# Substitutions in a minibinder against CheW

The target was the chemotaxis protein CheW from Spirochaetota.

Target sequence: MDALNKYLFFSVSNDLYCIPIMIVREIIRYEKITPMRDADNYLKGVINLRGKIIPIIDMRLKFGIEAKEYDDRTVFIIVDINGDKEVYNVGIAVDSVSDVIDVNSNQIEKTPEVGFKLKTEYLKGIAKIKNQIAMIIDMNKIVKTEDIIELTN

Starting binder: QEEEEEEEEKEEFKRLQEEFNEASDELEEAKKEDGDNEESKKRFEEMEEEFAELLRMKIRFLQQ

A model of the two together, with the target as the first chain:
């Protein structure tokens, strides 16, 4: 389905990333996270969003980048993650959000193996927009459903 | 006066959030119904554009 050409763009450590808007459920300013013990370091914990418990993944930590204290530009992007039997909501903490931009298929290229800090397994490809490139993230590869199920149960 | 401006921003943000949730639900429903029908595909594209615009408005609001 080619109707999913619109992407939400965001930044982590001065690098530009994007995800399809169709998986985005909500974007909010950061809020205090309730920490979780025994989780991987990138799984900061959970927040209570209008009665629903949402796990928060810190994208800097997920990418192996040095942590940064959250500030007034920090955003939680709430996305849908497809599990085997149901769809889960997960939040990702990013340094900032910037725009929603149309990206045509001819602007998308395979991920090169050279020069990226992120493992190529998390990427669907790269998008070329004007004078910039953005890494297109596969959120189902970023988050393991077994980790989400453990937190929500 | 500063309190009035903060309260207006909270109400506008709440209204935008409600519109966003409604548009997100409608888009999800249209996605399930979308077939090879040209009319349904056009409808989906229009709803997707509306959702994108609401996201842009919300991003702008968050950047204040």
């Amino acid at each position: 389905m080619d109707a999913l050409n619109k992407y939400l763009f965001f930044s982590v450590s001065n690098d530009l990333y994007c995800i399809p808007i169709m998986i985005v459920r909500e974007i909010i300013r950061y809020e205090k996270i309730t920490p979780m013990r025994d989780a991987d370091n990138y799984l900061k914990g959970v927040i209570n969003l209008r009665g629903k418990i949402i796990p928060i993944i810190d994208m800097r930590l997920k990418f192996g980048i040095e942590a940064k204290e959250y500030d007034d530009r920090t955003v939680f992007i709430i996305v849908d993650i497809n599990g085997d039997k149901e769809v889960y909501n997960v939040g990702i903490a990013v340094d900032s959000v910037s725009d929603v931009i149309d990206v045509n298929s001819n602007q998308i290229e395979k991920t090169p193996e050279v020069g990226f800090k992120l493992k190529t397994e998390y990427l669907k490809g790269i998008a070329k927009i004007k004078n910039q490139i953005a890494m297109i993230i596969d959120m189902n590869k970023i988050v393991k459903t077994e980790d989400i199920i453990e937190l929500t149960n | 006066q500063e309190e009035e401006e903060e309260e207006e921003e909270k109400e506008e943000f709440k209204r935008l959030q409600e519109e966003f949730n409604e548009a997100s639900d409608e888009l999800e429903e249209a996605k399930k119904e979308d077939g090879d029908n040209e009319e349904s595909k056009k409808r989906f594209e229009e709803m997707e554009e509306e959702f994108a615009e609401l996201l842009r408005m919300k991003i702008r609001f968050l950047q204040q």

All structures and binding outcomes described here were computed, and none was measured.

## Step 1

F44->H/R56->V/L62->M was predicted to be tolerated, with no net change from the starting design, which remained the parent. In the binder's second helix, H44 let go of target M22. V56 still lay against target V100 but lacked the arginine's hydrogen bond to that backbone and its salt bridge to target D99. M62 kept the leucine's packing against target I27, I28 and R29 and also reached V75, so gains may have offset losses.

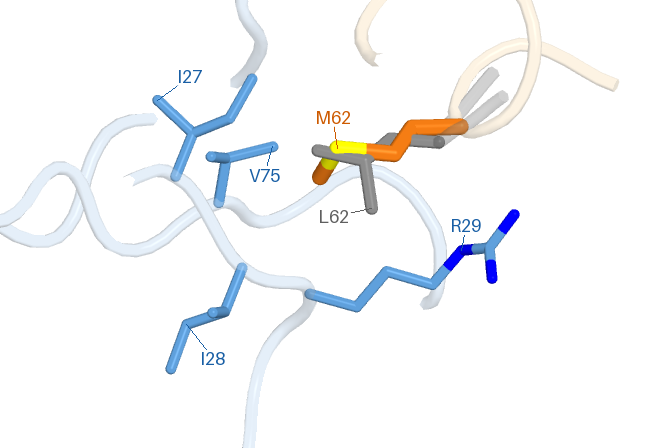
L62->M beside target I27, I28, R29 and V75, with the old side chain gray, the new one orange and target residues blue. Here and below, any dashes link polar atoms that lie close in one sampled model; the discussion ignores those that don't recur across predictions.

## Step 2

S24->P/D34->N/F44->L/K58->Q was expected to make little difference, and the parent stayed. In the first helix, P24 traded the serine's hydrogen bond to target R25 for contact with M22, while L44 moved from target M22 to A3. Q58 preserved the lysine's hydrogen bond to the target I27 backbone, which may explain why it was accommodated. Binder loop position 34 lay away from the interface.

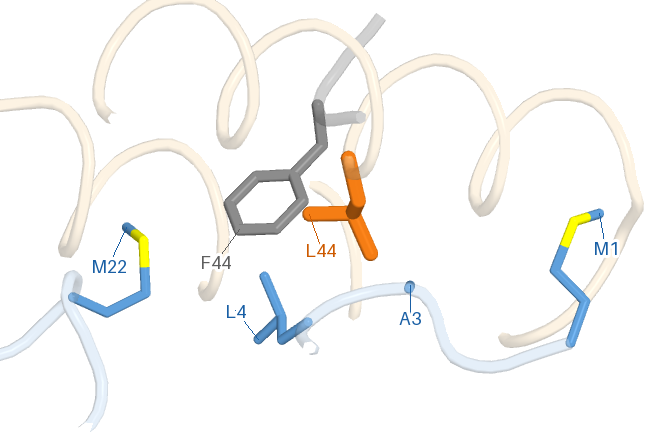
F44->L with target M1, A3, L4 and M22.

## Step 3

R15->K/N21->D/E26->K/Q63->K was predicted to be advantageous and became the parent. Binder N21 had only grazed the target, whereas D21 formed a salt bridge with target R50, despite sitting near the like charge of target E26. K63 shifted the glutamine's backbone hydrogen bond from target V97 to S98 and also rested against S98. Binder positions 15 and 26 made no lasting contact.

Elsewhere, binder K58 gained a salt bridge to target E26, and binder R56 lost its bridge to D99. Better charge pairing around target E26 and R50 was a plausible cause, though no substitution was tested alone.

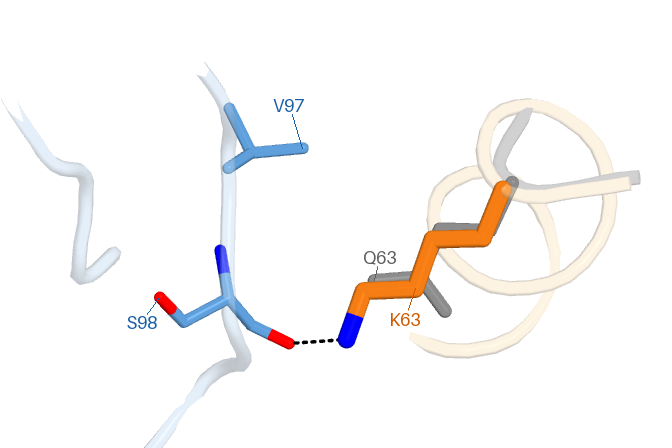
Q63->K next to target V97 and S98.

## Step 4

The prediction for E48->H/F51->M/K63->L was neutral, leaving the parent in place. H48 kept the glutamate's contacts with target K6 and M22, added L4 and I21, and hydrogen-bonded to the A3 backbone. Against that, M51 only brushed target I21, where the phenylalanine had been well seated, and L63 could not supply the lysine's hydrogen bond to target S98. These effects may have cancelled.

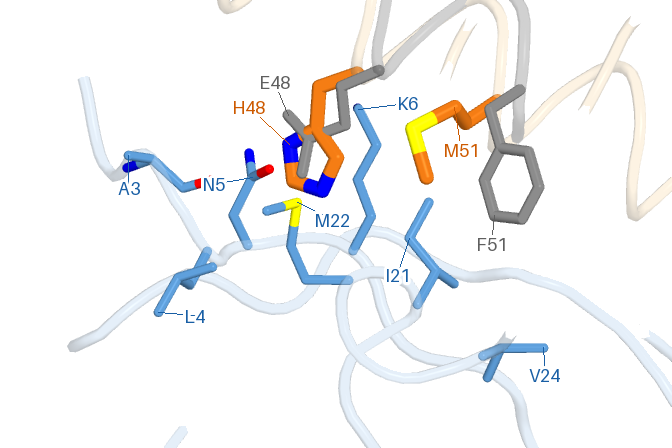
E48->H and F51->M near target A3, L4, K6, I21 and M22.

## Step 5

F20->W/K58->E was expected to hurt badly and was dropped. Binder F20 had lain across target R25 and E26, but the larger tryptophan sat against M22 instead. E58 lost both the salt bridge to target E26 and the hydrogen bond to the I27 backbone. A carboxylate cannot donate that bond and would tend to repel target E26, so either substitution could have been costly.

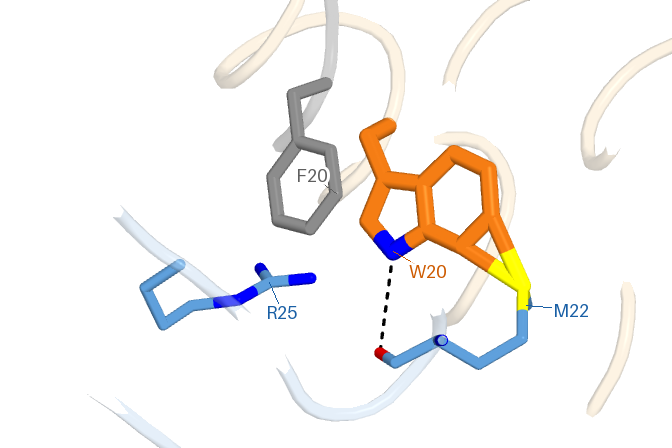
F20->W with target M22 and R25, the old binder overlaid on the new pose.

## Step 6

F20->L/F51->L was predicted to be damaging, though less severely, and the parent was kept. L20 barely reached target R25 and E26, while L51 maintained contact with target I21. Binder K31 also lost its hydrogen bond to the target M22 backbone. The contacts pointed more toward position 20, where a flat ring probably covered the two long target side chains better, but a cost at 51 could not be excluded.

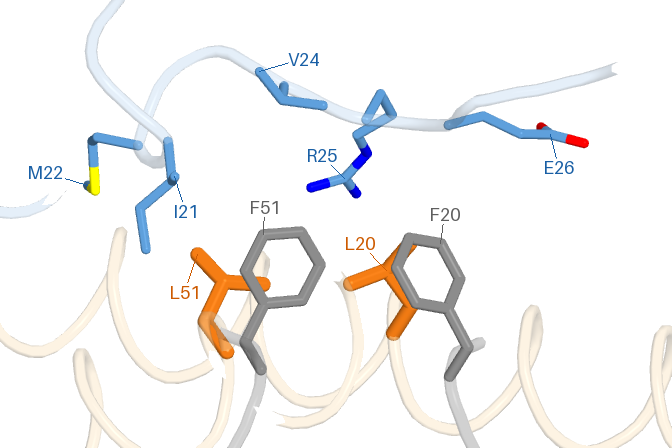
F20->L and F51->L with target I21, M22, V24, R25 and E26.

## Step 7

M47->S/E48->G was expected to help, and both substitutions were carried forward. Binder position 47 had no stable contact before or after, and G48 gave up the glutamate's packing against target K6 and M22. Meanwhile binder F44 gained contact with target L4, and binder L62 with I28. Removing bulk may have let the helix settle against the target's N-terminus, although the earlier tolerance of H48 suggested that a small residue was not required. The contacts did not fully explain the gain.

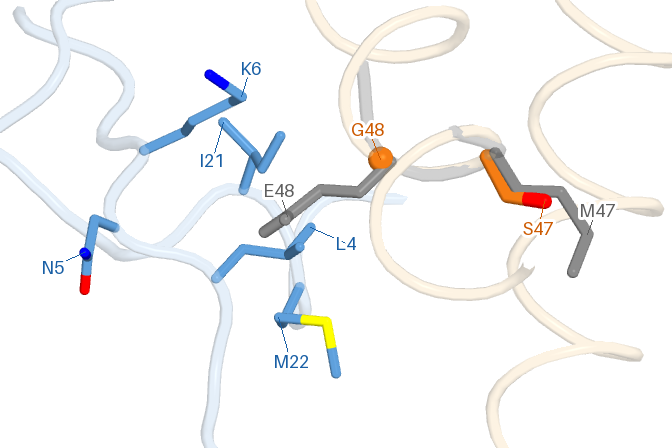
M47->S and E48->G near target L4, N5, K6, I21 and M22.

## Step 8

With F44->W/K63->N, predicted binding was essentially unchanged, and so was the parent. W44 retained the contacts with target L4 and M22, extended to M1 and hydrogen-bonded to the D2 backbone. N63 bonded to the backbone of target V97 in place of S98. The target's N-terminus evidently had room for a larger ring, but the pair brought no net benefit.

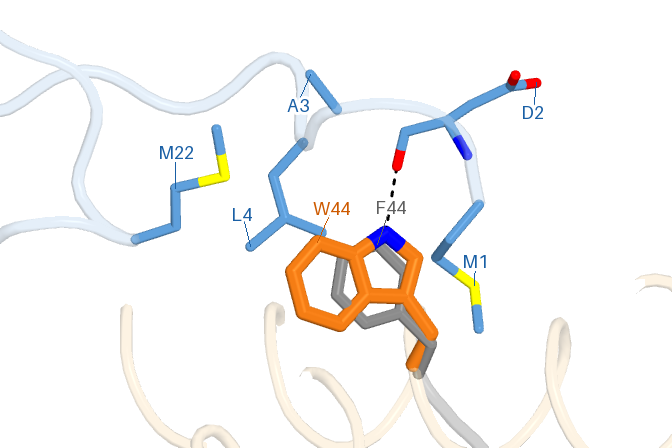
F44->W among target M1, D2, A3, L4 and M22.

## Step 9

S24->P/S40->D/K58->R/L62->Y was predicted to be highly damaging and was discarded. R58 kept its positive charge yet lost the lysine's salt bridge to target E26 and hydrogen bond to I27. Y62 added backbone hydrogen bonds but no longer reached target V75. D40 stayed clear of the target. P24 leaned against target R25, while binder F20 and E28 lost their hold on that arginine. Since P24 had been tolerated in step 2, positions 58 and 62 were the likelier culprits.

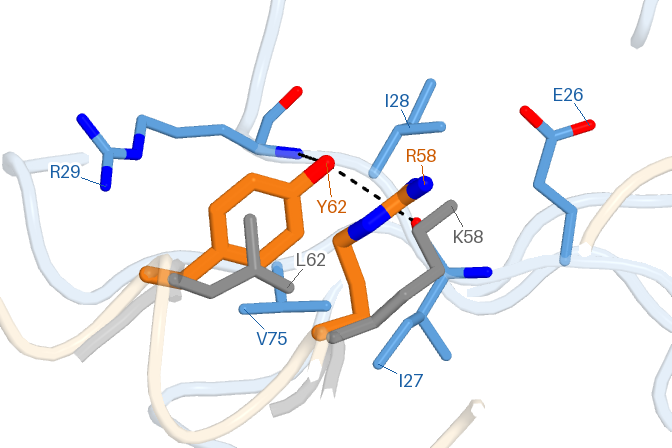
K58->R and L62->Y beside target E26, I27, I28, R29 and V75.

## Step 10

E19->K/D25->K was predicted to be tolerated, without displacing the parent. Neither of these first-helix positions engaged the target as an acid or as a lysine, and only small rearrangements appeared elsewhere. Reversing charges away from the interface seemed to matter little here.

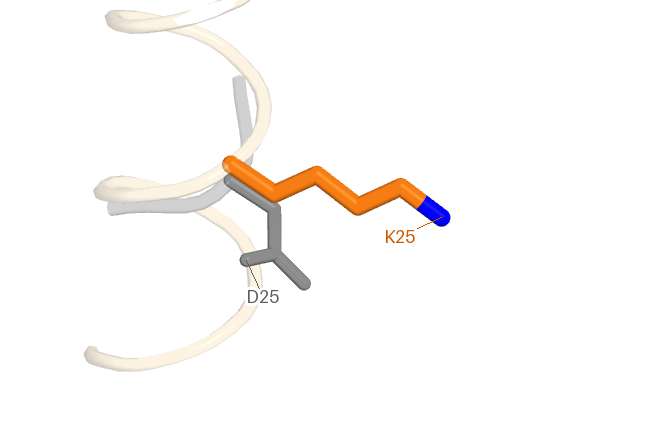
D25->K, with no target residue near enough to be drawn.

## Step 11

A large loss was expected from F51->W/I59->W/F61->Q, which was not kept. The binder could no longer be placed reliably, so there were no new contacts to interpret. In the parent, F51 had rested on target I21, I59 had fitted against target V97 and D99, and F61 had bonded to target R29 through its backbone. Two tryptophans may have overfilled the binding face of the second helix.

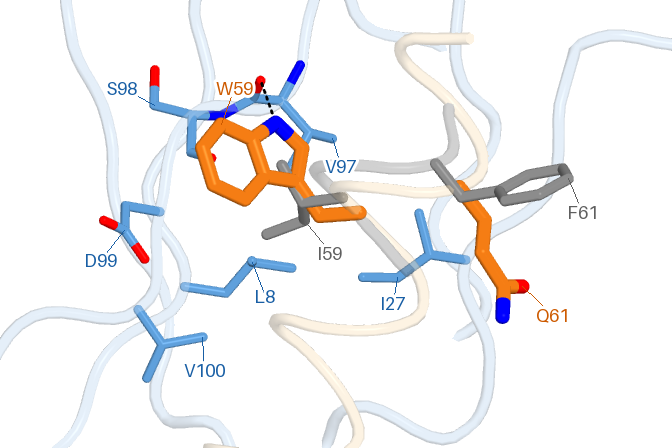
I59->W and F61->Q with target L8, I27 and V97 to V100.

## Step 12

F51->V/R56->G/K58->E/F61->L was also expected to hurt severely, and the parent stood. V51 still touched target I21, and L61 kept the backbone bond to target R29. G56, however, lost the hydrogen bond and most of the contact with target V100, E58 disengaged entirely, and the binder shifted. Valine at 56 had been tolerated, so the arginine itself was probably dispensable. Glutamate at 58 had now appeared in two large losses.

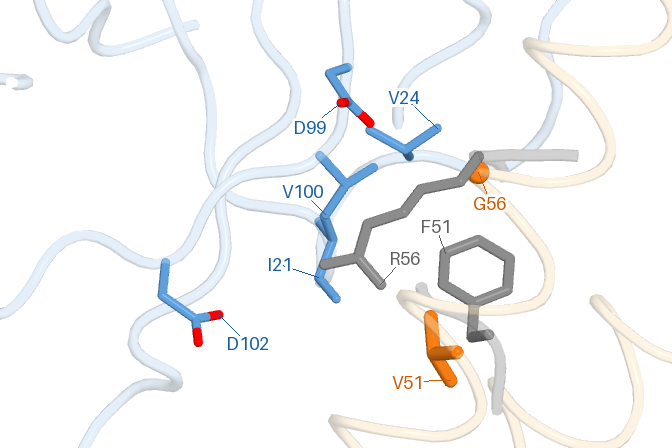
F51->V and R56->G near target I21, V24, D99, V100 and D102.

## Step 13

K41->Y/F44->E/I59->F was predicted to be strongly damaging and was set aside. Y41 only skimmed target M1 and A3. E44 lost target L4 and put a charge against the nonpolar M22. F59 touched more of the target than the isoleucine had, adding I27 and S98, but binder K63 lost its hold on S98 and binder L55 lost V24. The ring may have propped the helix away from the target, and the charge at 44 may have added to the cost.

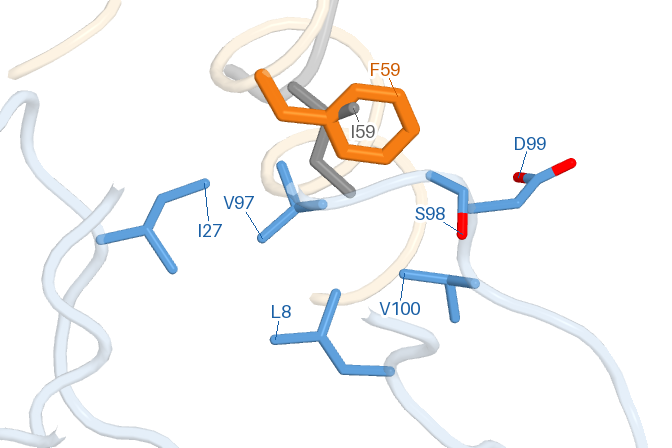
I59->F against target L8, I27 and V97 to V100.

## Step 14

F20->D/D21->P/S40->L was expected to do considerable harm and went no further. D20 abandoned the ring's contacts with target R25 and E26, and P21 removed the salt bridge to target R50, while position 40 remained out of contact. The binder shifted, and its Q17 and E28 lost their bonds to target E26 and R25. The first helix seemed to have lost its anchor, perhaps with added distortion from the proline.

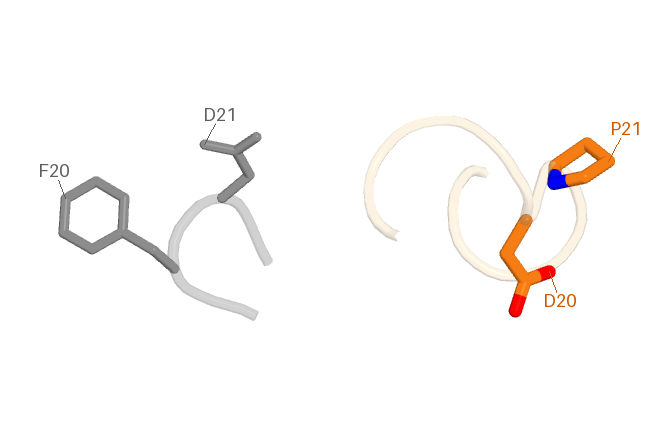
F20->D and D21->P, with the old binder overlaid on the new pose and no target residue close enough to show.

## Step 15

E28->D/E45->D/E49->Q was predicted to be advantageous and became the new parent. D28 kept the salt bridge to target R25 without the glutamate's closeness to target D80. Binder E45 had hardly met the target, but D45 nestled against M1 and D2 and hydrogen-bonded to the backbones of D2 and A3, despite D2's like charge. Q49 replaced a salt bridge to target K6 with a hydrogen bond and removed a negative charge near target D102.

Together, the three seemed to ease repulsion at two sites and secure the target's N-terminus, though their shares could not be separated.

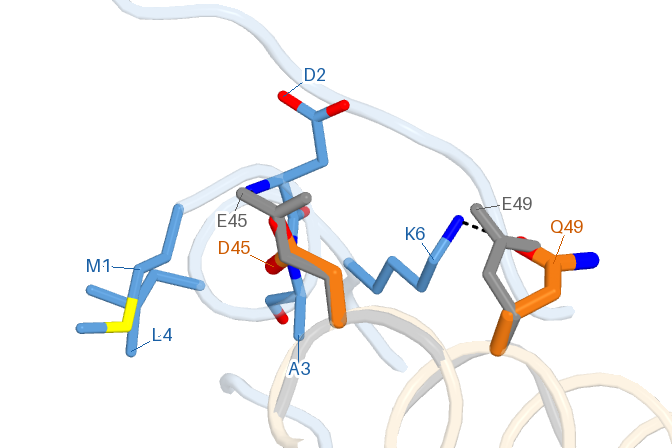
E45->D and E49->Q with target M1, D2, A3, L4 and K6.

## Step 16

For F20->I/L27->Y/F51->Q/K58->Y, the prediction was severely damaging, and the parent was retained. No trustworthy binding arrangement emerged. The set replaced the binder residues that had covered target R25 and E26 (F20), M22 (L27) and I21 (F51), along with K58, which had bonded to target E26 and I27. With both helices altered at once, blame could not be assigned.

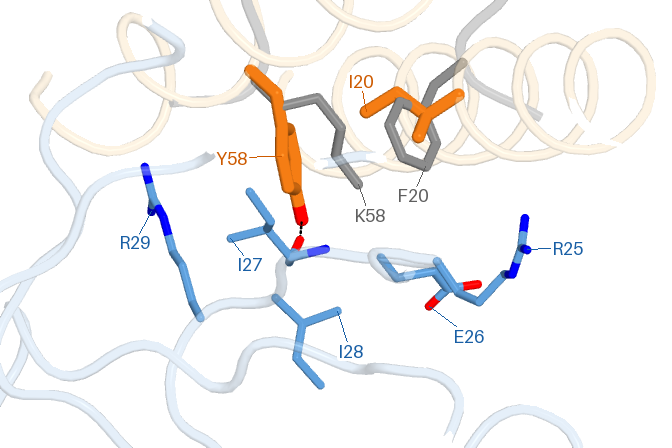
F20->I and K58->Y with target residues R25 to R29.

## Step 17

L27->A/K31->E/F44->S was expected to hurt greatly and was rejected. All three original side chains had converged on target M22, with K31 also bonding to its backbone and F44 reaching target M1, A3 and L4. None of the replacements held any contact. The binder shifted, and its D21 lost the bridge to target R50. Position 44 had surrendered M22 harmlessly in steps 1 and 2, so stripping the whole cluster was probably what mattered.

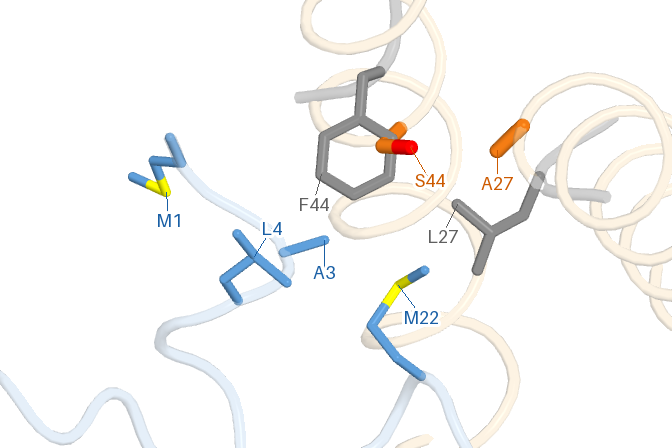
L27->A and F44->S near target M1, A3, L4 and M22.

## What the predictions favored

The best design came from step 15 and combined the substitutions of steps 3, 7 and 15. It was predicted to bind far better than the starting design, through a confidently modelled interface.

Final binder: QEEEEEEEEKEEFKKLQEEFDEASDKLDEAKKEDGDNEESKKRFDESGQEFAELLRMKIRFLKQ

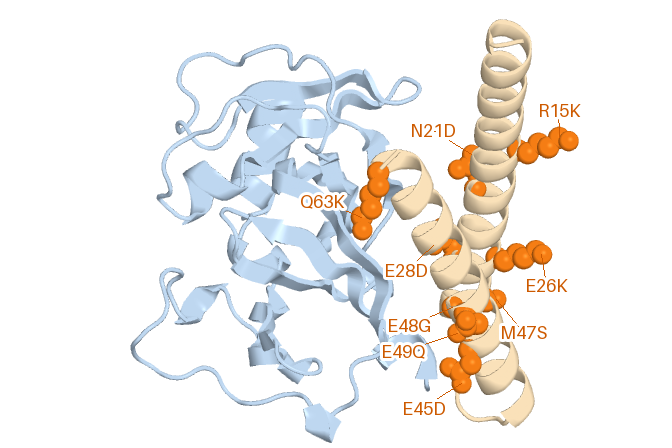
The final complex, with the target pale blue, the binder pale orange and side chains that differ from the start shown as orange spheres.

The predictions favored a nonpolar binder face made of F51, L55, I59 and L62 over target I21, V24, I27, V97 and V100, with L27, F44 and the long K31 side chain around target M22. Binder position 44 accepted histidine, leucine or tryptophan, and 51 and 62 accepted methionine. Every set that replaced binder F20, the ring over target R25 and E26, fared worse.

Around this core, they favored acids at binder 21 and 28 facing target R50 and R25, and lysine at 58 to bond with target E26 and the I27 backbone. Glutamine at 58 was tolerated early on, whereas glutamate, arginine and tyrosine appeared only in large losses. The best design also had D45 against the target's N-terminal backbone, G48 nearby and a neutral Q49 beside target K6, while binder 63 accepted varied side chains.

Because substitutions always came in groups, each preference remained an inference. On that basis, the predictions argued against large rings at binder 59 or 62, acids at 20, 44 or 58, and uncovering target M22.